How does a small helical protein grip a surface that is greasy in some places and charged in others? That was the problem posed by the ribosomal silencing factor RsfS from a Hydrogenedentes bacterium, where leucines and tryptophans lay among acidic side chains and exposed backbone.

The target sequence: MLRIGTIAADYKAIDLRAYDVRDLTLIADSFVICSAASEPQFKAIANGIRDRMKKAGVRLLRSEGEPRGGWRVLDYGIVIVHIFREEARAFYDLDGLWGDAPAIDLGSSEKPER

The starting binder, 69 residues long: PPETPAERMARERREIRESGSKSVLFRLFMALLDKYIAKNGGKGRLSKELKREFHAELAEIEEAVAAAA

Backbone model:
């Protein structure tokens, strides 16, 4: 969990959030959701997470893309990472759909963002 | 003594993951989301009522997938 958050932040992912969905769905324990401002950043976040997690020995179970583009899914088993272009994130609104789930602190720091 | 709802969900999540049914479940979830966006006039940010209906229908789908797992 924290590794994915760190990687996404390193690639300047926008509005990075995580939700504990264990009590709401059977799909996964948690969702990590973030946005990219451009197509290159979108690809860089997805590839960056995949590469860094592989080097850490964490197996990717599956990867899916939305046929219309702008939504990429990386499934690591108990956690699913959703990477969106900004417009697609607003359209699907997973944040609203799962908004009753407890938020997970991705713990990039015990201190406020500076 | 029967397992709590939370314990049941954790067991069912594990069984779906171990059976390989998660890809099917995720695709059904995506199809259901498309259905409800259409019901909401082609807009995300479902109304409170449609969000409730979505989660209820998703739970039925999940029960069916878990039973088949």
């Amino acid at each position: 969990m924290l590794r994915i958050g760190t990687i996404a932040a390193d690639y300047k992912a926008i509005d990075l959030r995580a939700y504990d969905v264990r009590d709401l769905t059977l799909i996964a324990d948690s969702f990590v959701i973030c946005s990219a401002a451009s197509e290159p950043q979108f690809k860089a976040i997805a590839n960056g997470i995949r590469d860094r997690m592989k080097k850490a020995g964490v197996r990717l179970l599956r990867s899916e893309g939305e046929p219309r583009g702008g939504w990429r899914v990386l499934d690591y088993g108990i956690v699913i990472v959703h990477i969106f272009r900004e417009e697609a994130r607003a359209f699907y609104d997973l944040d609203g759909l799962w908004g009753d789930a407890p938020a997970i602190d991705l713990g990039s720091s015990e201190k406020p963002e500076r | 003594p029967p397992e709590t709802p939370a314990e049941r969900m954790a067991r069912e999540r594990r069984e779906i993951r171990e059976s390989g049914s998660k890809s099917v479940l995720f695709r059904l979830f995506m199809a259901l989301l498309d259905k409800y966006i259409a019901k909401n006039g082609g807009k995300g940010r479902l109304s409170k009522e449609l969000k409730r209906e979505f989660h209820a229908e998703l739970a039925e789908i999940e029960e069916a997938v878990a039973a088949a797992a």

All structures and outcomes here came from computation, with none measured by experiment. Each trial edited the incumbent, the best design so far, and was judged against it.

## Trial 1: F26A and I37L

On the binder's second helix, F26 rested on target V73 and H82, and I37 on target F91 and Y92. Think of F26A with I37L as a predicted downgrade to binding. The model could not place this binder reliably, so any explanation was tentative, but losing the aromatic ring may have left a hollow.

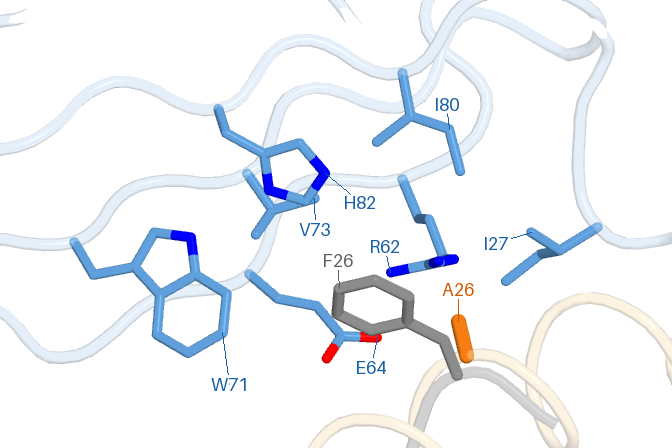
F26A near target V73 and H82, with the old side chain gray, the new one orange and target residues blue. Each close-up shows one of several predicted models, with close polar atoms joined by dashes; the discussion ignores those that don't recur across predictions.

## Trial 2: L33I and F54I

Binder L33 touched target W71 and Y92, while F54, in the third helix, touched target L97. With L33I and F54I, the modeled hold on the target loosened. I54 still reached L97, but I33 only grazed its neighbors. Isoleucine branches close to the backbone, which may have suited this pocket poorly.

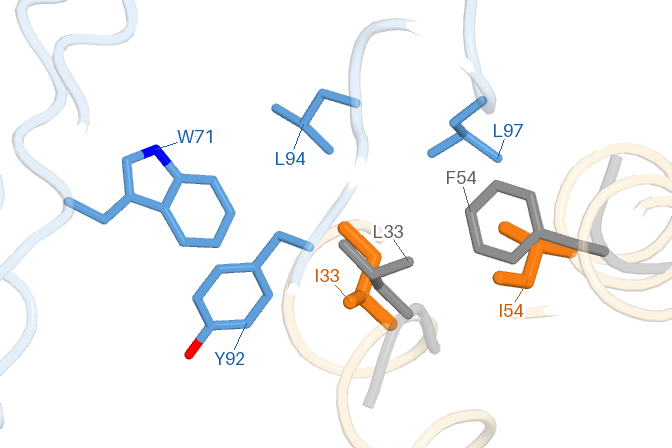
L33I and F54I beside target W71, Y92, L94 and L97.

## Trial 3: R13N and F29L

R13, in the binder's first helix, formed a salt bridge with target D29 and hydrogen bonds to the backbone of target R22 and T25. Binder F29 lay against target I27, L97 and W98. Bearing R13N and F29L, the binder was predicted to bind less strongly. No dependable pose emerged, though asparagine presumably lacked the reach and charge to replace arginine.

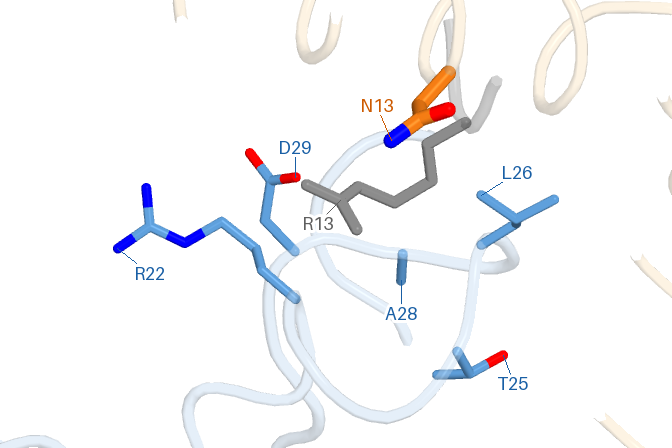
R13N near target R22, T25 and D29.

## Trial 4: R17F and L33M

Binder R17 leaned on target G77, and L33 on target W71 and Y92. What was modeled here was R17F with L33M, and it appeared to impair binding. F17 met target L61 instead, and M33 added target L94 and L97, while binder F29 lost L97. Methionine may have displaced a neighbor, but the contacts gave no clear explanation.

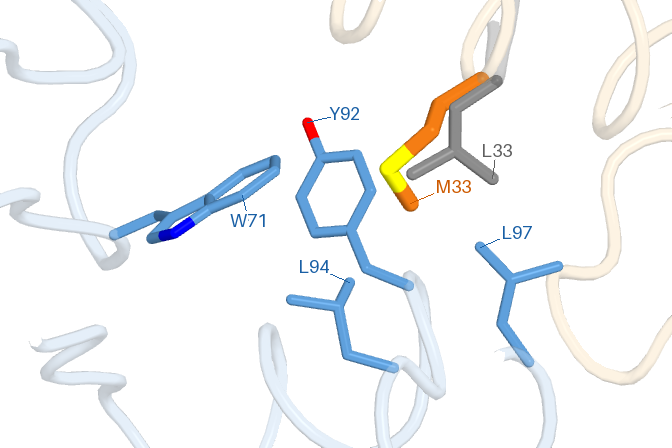
L33M among target W71, Y92, L94 and L97.

## Trial 5: P5K and H55F

Binder P5 had no lasting contact. H55, in the third helix, touched target L97 and W98 and hydrogen-bonded to the L97 backbone. Think of P5K with H55F as a predicted upgrade to binding. K5 stayed clear of the target, F55 kept both contacts without the hydrogen bond, and binder K51 gained a salt bridge to target D100. A nonpolar ring plausibly suited this greasy patch, though neither edit was tested alone. Both entered the incumbent.

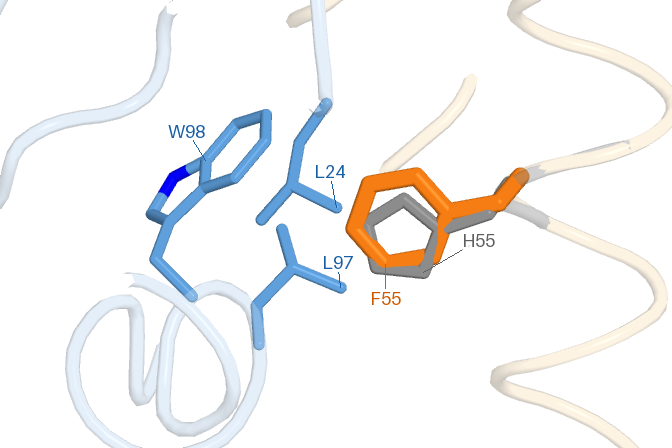
H55F beside target L24, L97 and W98.

## Trial 6: F26K and M30I

Binder F26 lay on the target's strands at V73, and M30 on target W71. With F26K and M30I, the computed hold loosened sharply. K26 formed salt bridges with target E64 and D75, while I30 made no lasting contact. Charge pairs, which compete with water, apparently could not repay the lost nonpolar packing.

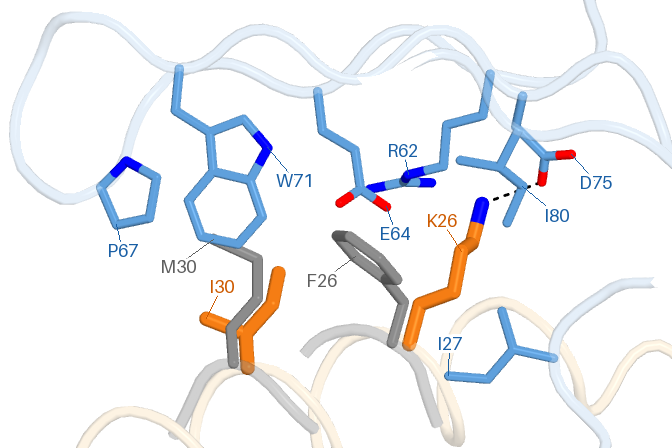
F26K and M30I near target E64, W71 and D75.

## Trial 7: E12L, K22R and F29H

Binder E12 touched target L26, K22 paired with target D75 and bonded to the G77 backbone, and F29 touched target I27, L97 and W98. Bearing E12L, K22R and F29H, the binder was predicted to bind more strongly. L12 offered target L26 a nonpolar partner. Binder R22 kept lysine's bonds and added one to the target I27 backbone, as arginine's extra donors allow. H29 retained I27 and W98 but lost L97. The credit could not be divided, and all three were carried forward.

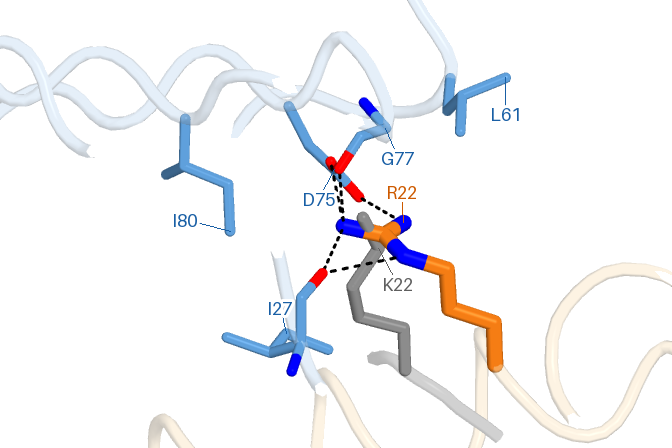
K22R beside target I27, D75 and G77.

## Trial 8: M9L and L46R

Binder M9 stretched across target D23, T25 and L26, while the loop residue L46 brushed target D93 and L97. What was modeled was M9L with L46R, and it appeared to weaken binding. L9 reached only L26, and R46 found no steady partner. The shorter leucine probably covered the target loop less well.

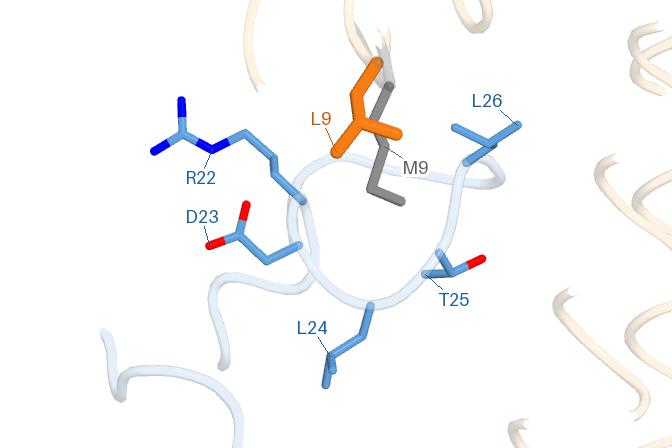
M9L along the target loop from R22 to L26.

## Trial 9: L12I and E62V

Binder L12 touched target L26. E62, in the third helix, hydrogen-bonded to target T25 and the L26 backbone. Think of L12I with E62V as a large predicted downgrade to binding. Both new residues touched L26, but valine could make neither hydrogen bond. That seemed the likelier cost, although binder H29 picked up a bond to T25.

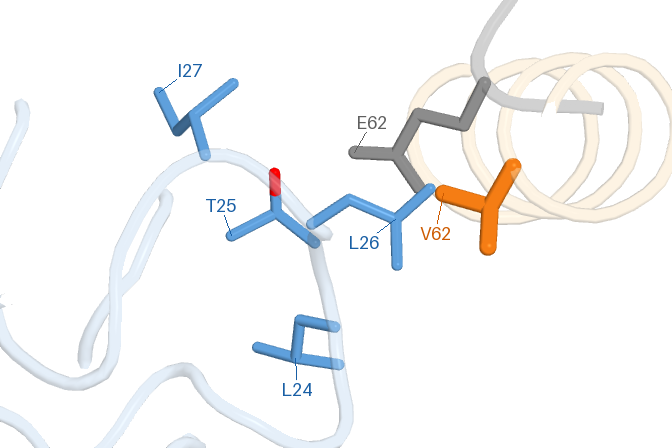
E62V beside target T25 and L26.

## Trial 10: D34R and R45K

Binder D34, in the second helix, formed a salt bridge with target R68, and the loop residue R45 formed one with target D93. With D34R and R45K, the predicted hold tightened. R34 bridged to target E64 and E66, while K45 only skimmed D93. Binder L46 gained a backbone hydrogen bond to D93 and contact with L97, and I37 reached target W71. The glutamate pair may have welcomed a positive charge, though the loop's new contacts could also have helped. Both edits joined the incumbent.

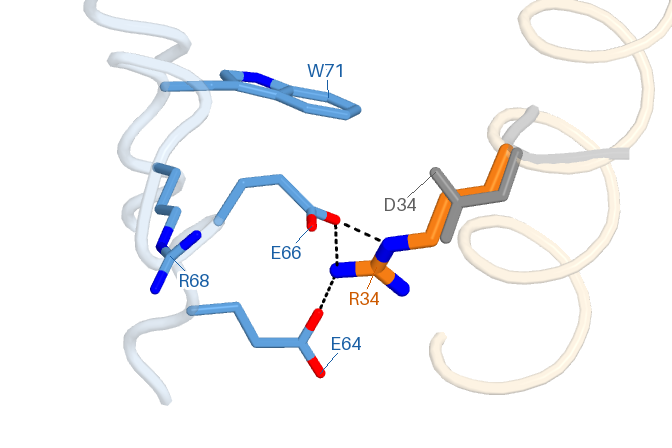
D34R among target E64, E66, R68 and W71.

## Trial 11: L33Q and L58F

Binder L33 rested on target W71, and L58, in the third helix, grazed target L24, T25 and W98. Bearing L33Q and L58F, the binder was expected to bind far less strongly. Q33 left W71 for L97 and a hydrogen bond to W98, and F58 pressed on T25. A polar amide in greasy surroundings, or crowding by the ring, may have been responsible.

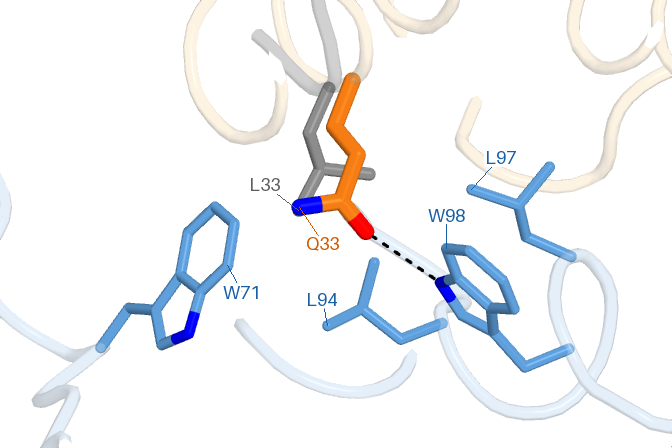
L33Q among target W71, L94, L97 and W98.

## Trial 12: R13G and L25I

Binder R13 held target D29 and the nearby backbone, while binder L25 lay on target L26 and I27. What was modeled was R13G with L25I, and it appeared to impair binding severely. G13 scarcely met L26, and I25 scarcely met I27. Glycine removed the polar network and, being flexible, may also have unsettled the helix.

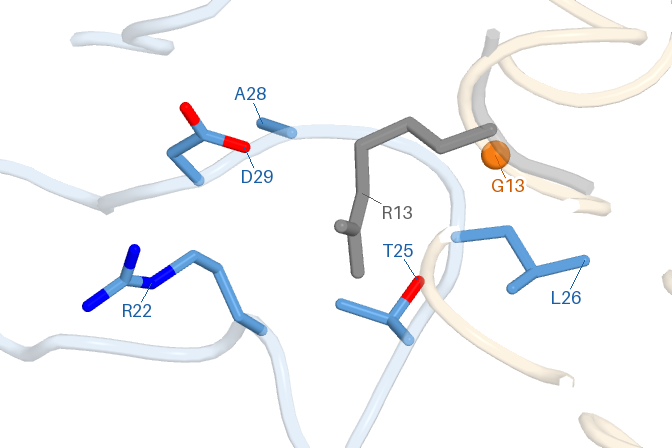
R13G near target R22, T25, L26 and D29.

## Trial 13: R17M and L58W

Binder R17 now touched target I78, and L58 sat lightly by target L24, T25 and W98. Think of R17M with L58W as a steep predicted downgrade to binding. M17 moved to target L61, and W58 hydrogen-bonded to T25. Farther off, binder I37 lost W71 and L46 lost D93 and L97. A bulky ring at 58 may again have shifted the fit.

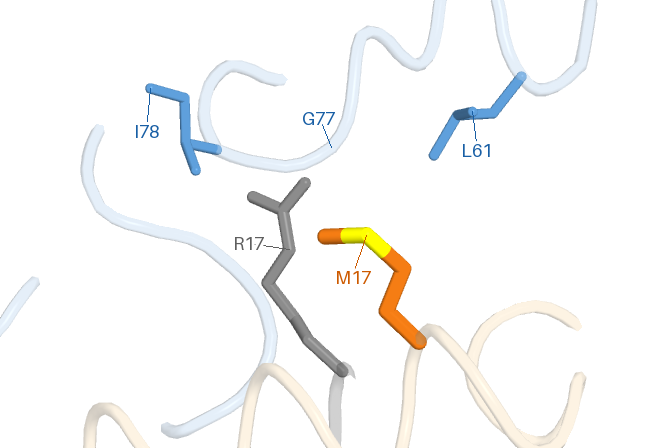
R17M near target L61, G77 and I78.

## Trial 14: A6V and R13E

Binder A6 brushed target D23, and R13 paired with target D29. With A6V and R13E, the modeled hold loosened greatly. V6 stayed as marginal as alanine, while E13 lost the backbone bonds and set a negative charge beside D29. Repulsion in place of attraction was the likely cause.

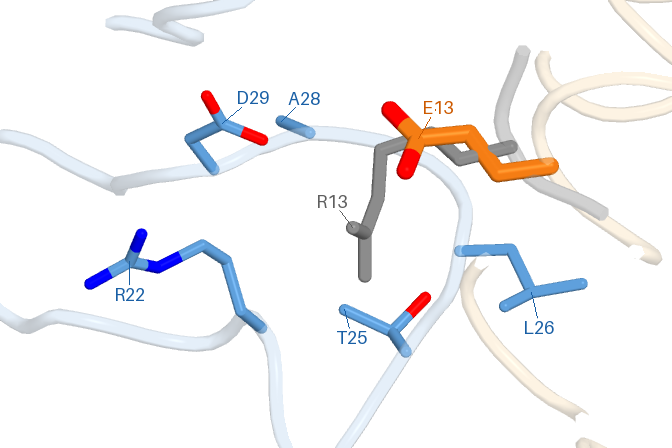
R13E facing target T25, L26 and D29.

## Trial 15: R34K and E62V

Binder R34 bridged target E64 and E66, and E62 bonded to target T25 and L26. Bearing R34K and E62V, the binder was predicted to bind much less strongly. K34 kept its charge yet made no lasting contact, suggesting that arginine's broad, forked tip mattered. V62 again touched L26 without hydrogen bonds, so either edit could have been costly.

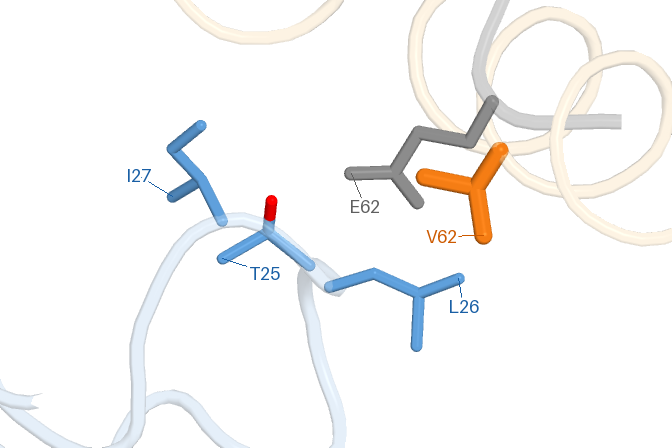
E62V against target T25, L26 and I27.

## Trial 16: R13H, R17L and E62K

Binder R13 and E62 both hydrogen-bonded to the target loop around T25, and R17 touched target I78. What was modeled was R13H with R17L and E62K, and it appeared to impair binding greatly. H13 and K62 touched only L26, L17 grazed L26 and I27, and binder M9 came away from the loop. Losing both sets of hydrogen bonds probably weakened the grip there.

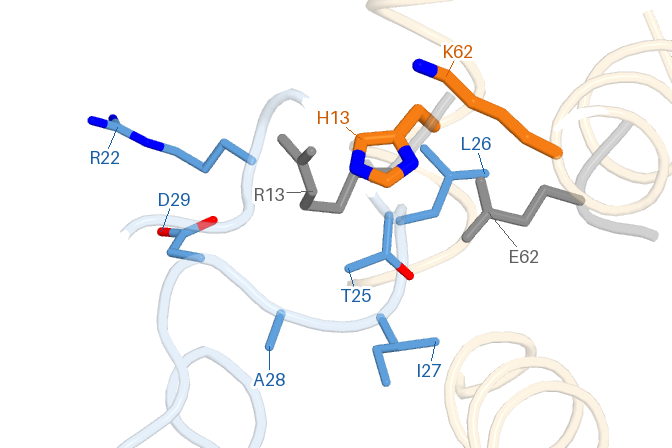
R13H and E62K around target T25, L26 and D29.

## What the predictions favored

The best design was the incumbent from trial 10, carrying P5K, E12L, K22R, F29H, D34R, R45K and H55F. Its interface was modeled with confidence, and its predicted binding was far better than that of the start.

Its sequence: PPETKAERMARLRREIRESGSRSVLFRLHMALLRKYIAKNGGKGKLSKELKREFFAELAEIEEAVAAAA

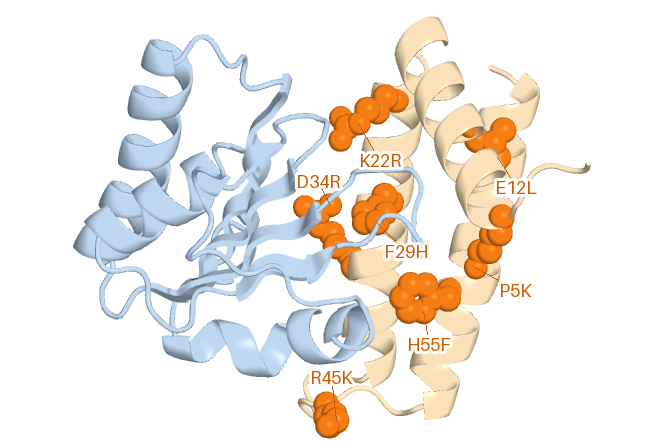
The final complex, with the target pale blue, the binder pale orange and the changed side chains as orange spheres.

Because edits always came in groups, each preference was an inference. At the target loop around L26, the predictions favored a nonpolar cover from binder M9, L12, I16 and L25, fastened by R13 and E62. Every design that replaced either of those two polar residues fared worse.

On the target's strands, they favored an aromatic ring at binder 26 and nonpolar M30, L33 and I37 around target W71. Arginines at binder 22 and 34 suited target D75 and the E64 and E66 pair. Against target L97 and W98, they favored phenylalanines at binder 54 and 55, with K51 reaching target D100.

The changes to avoid were an acid at binder 13, valine or lysine at 62, a small or charged residue at 26, and large rings at 58. Replacing binder R17 or L33 never came with a predicted gain. Overall, the predictions favored close nonpolar packing, secured by polar side chains able to reach the target's acids and exposed backbone.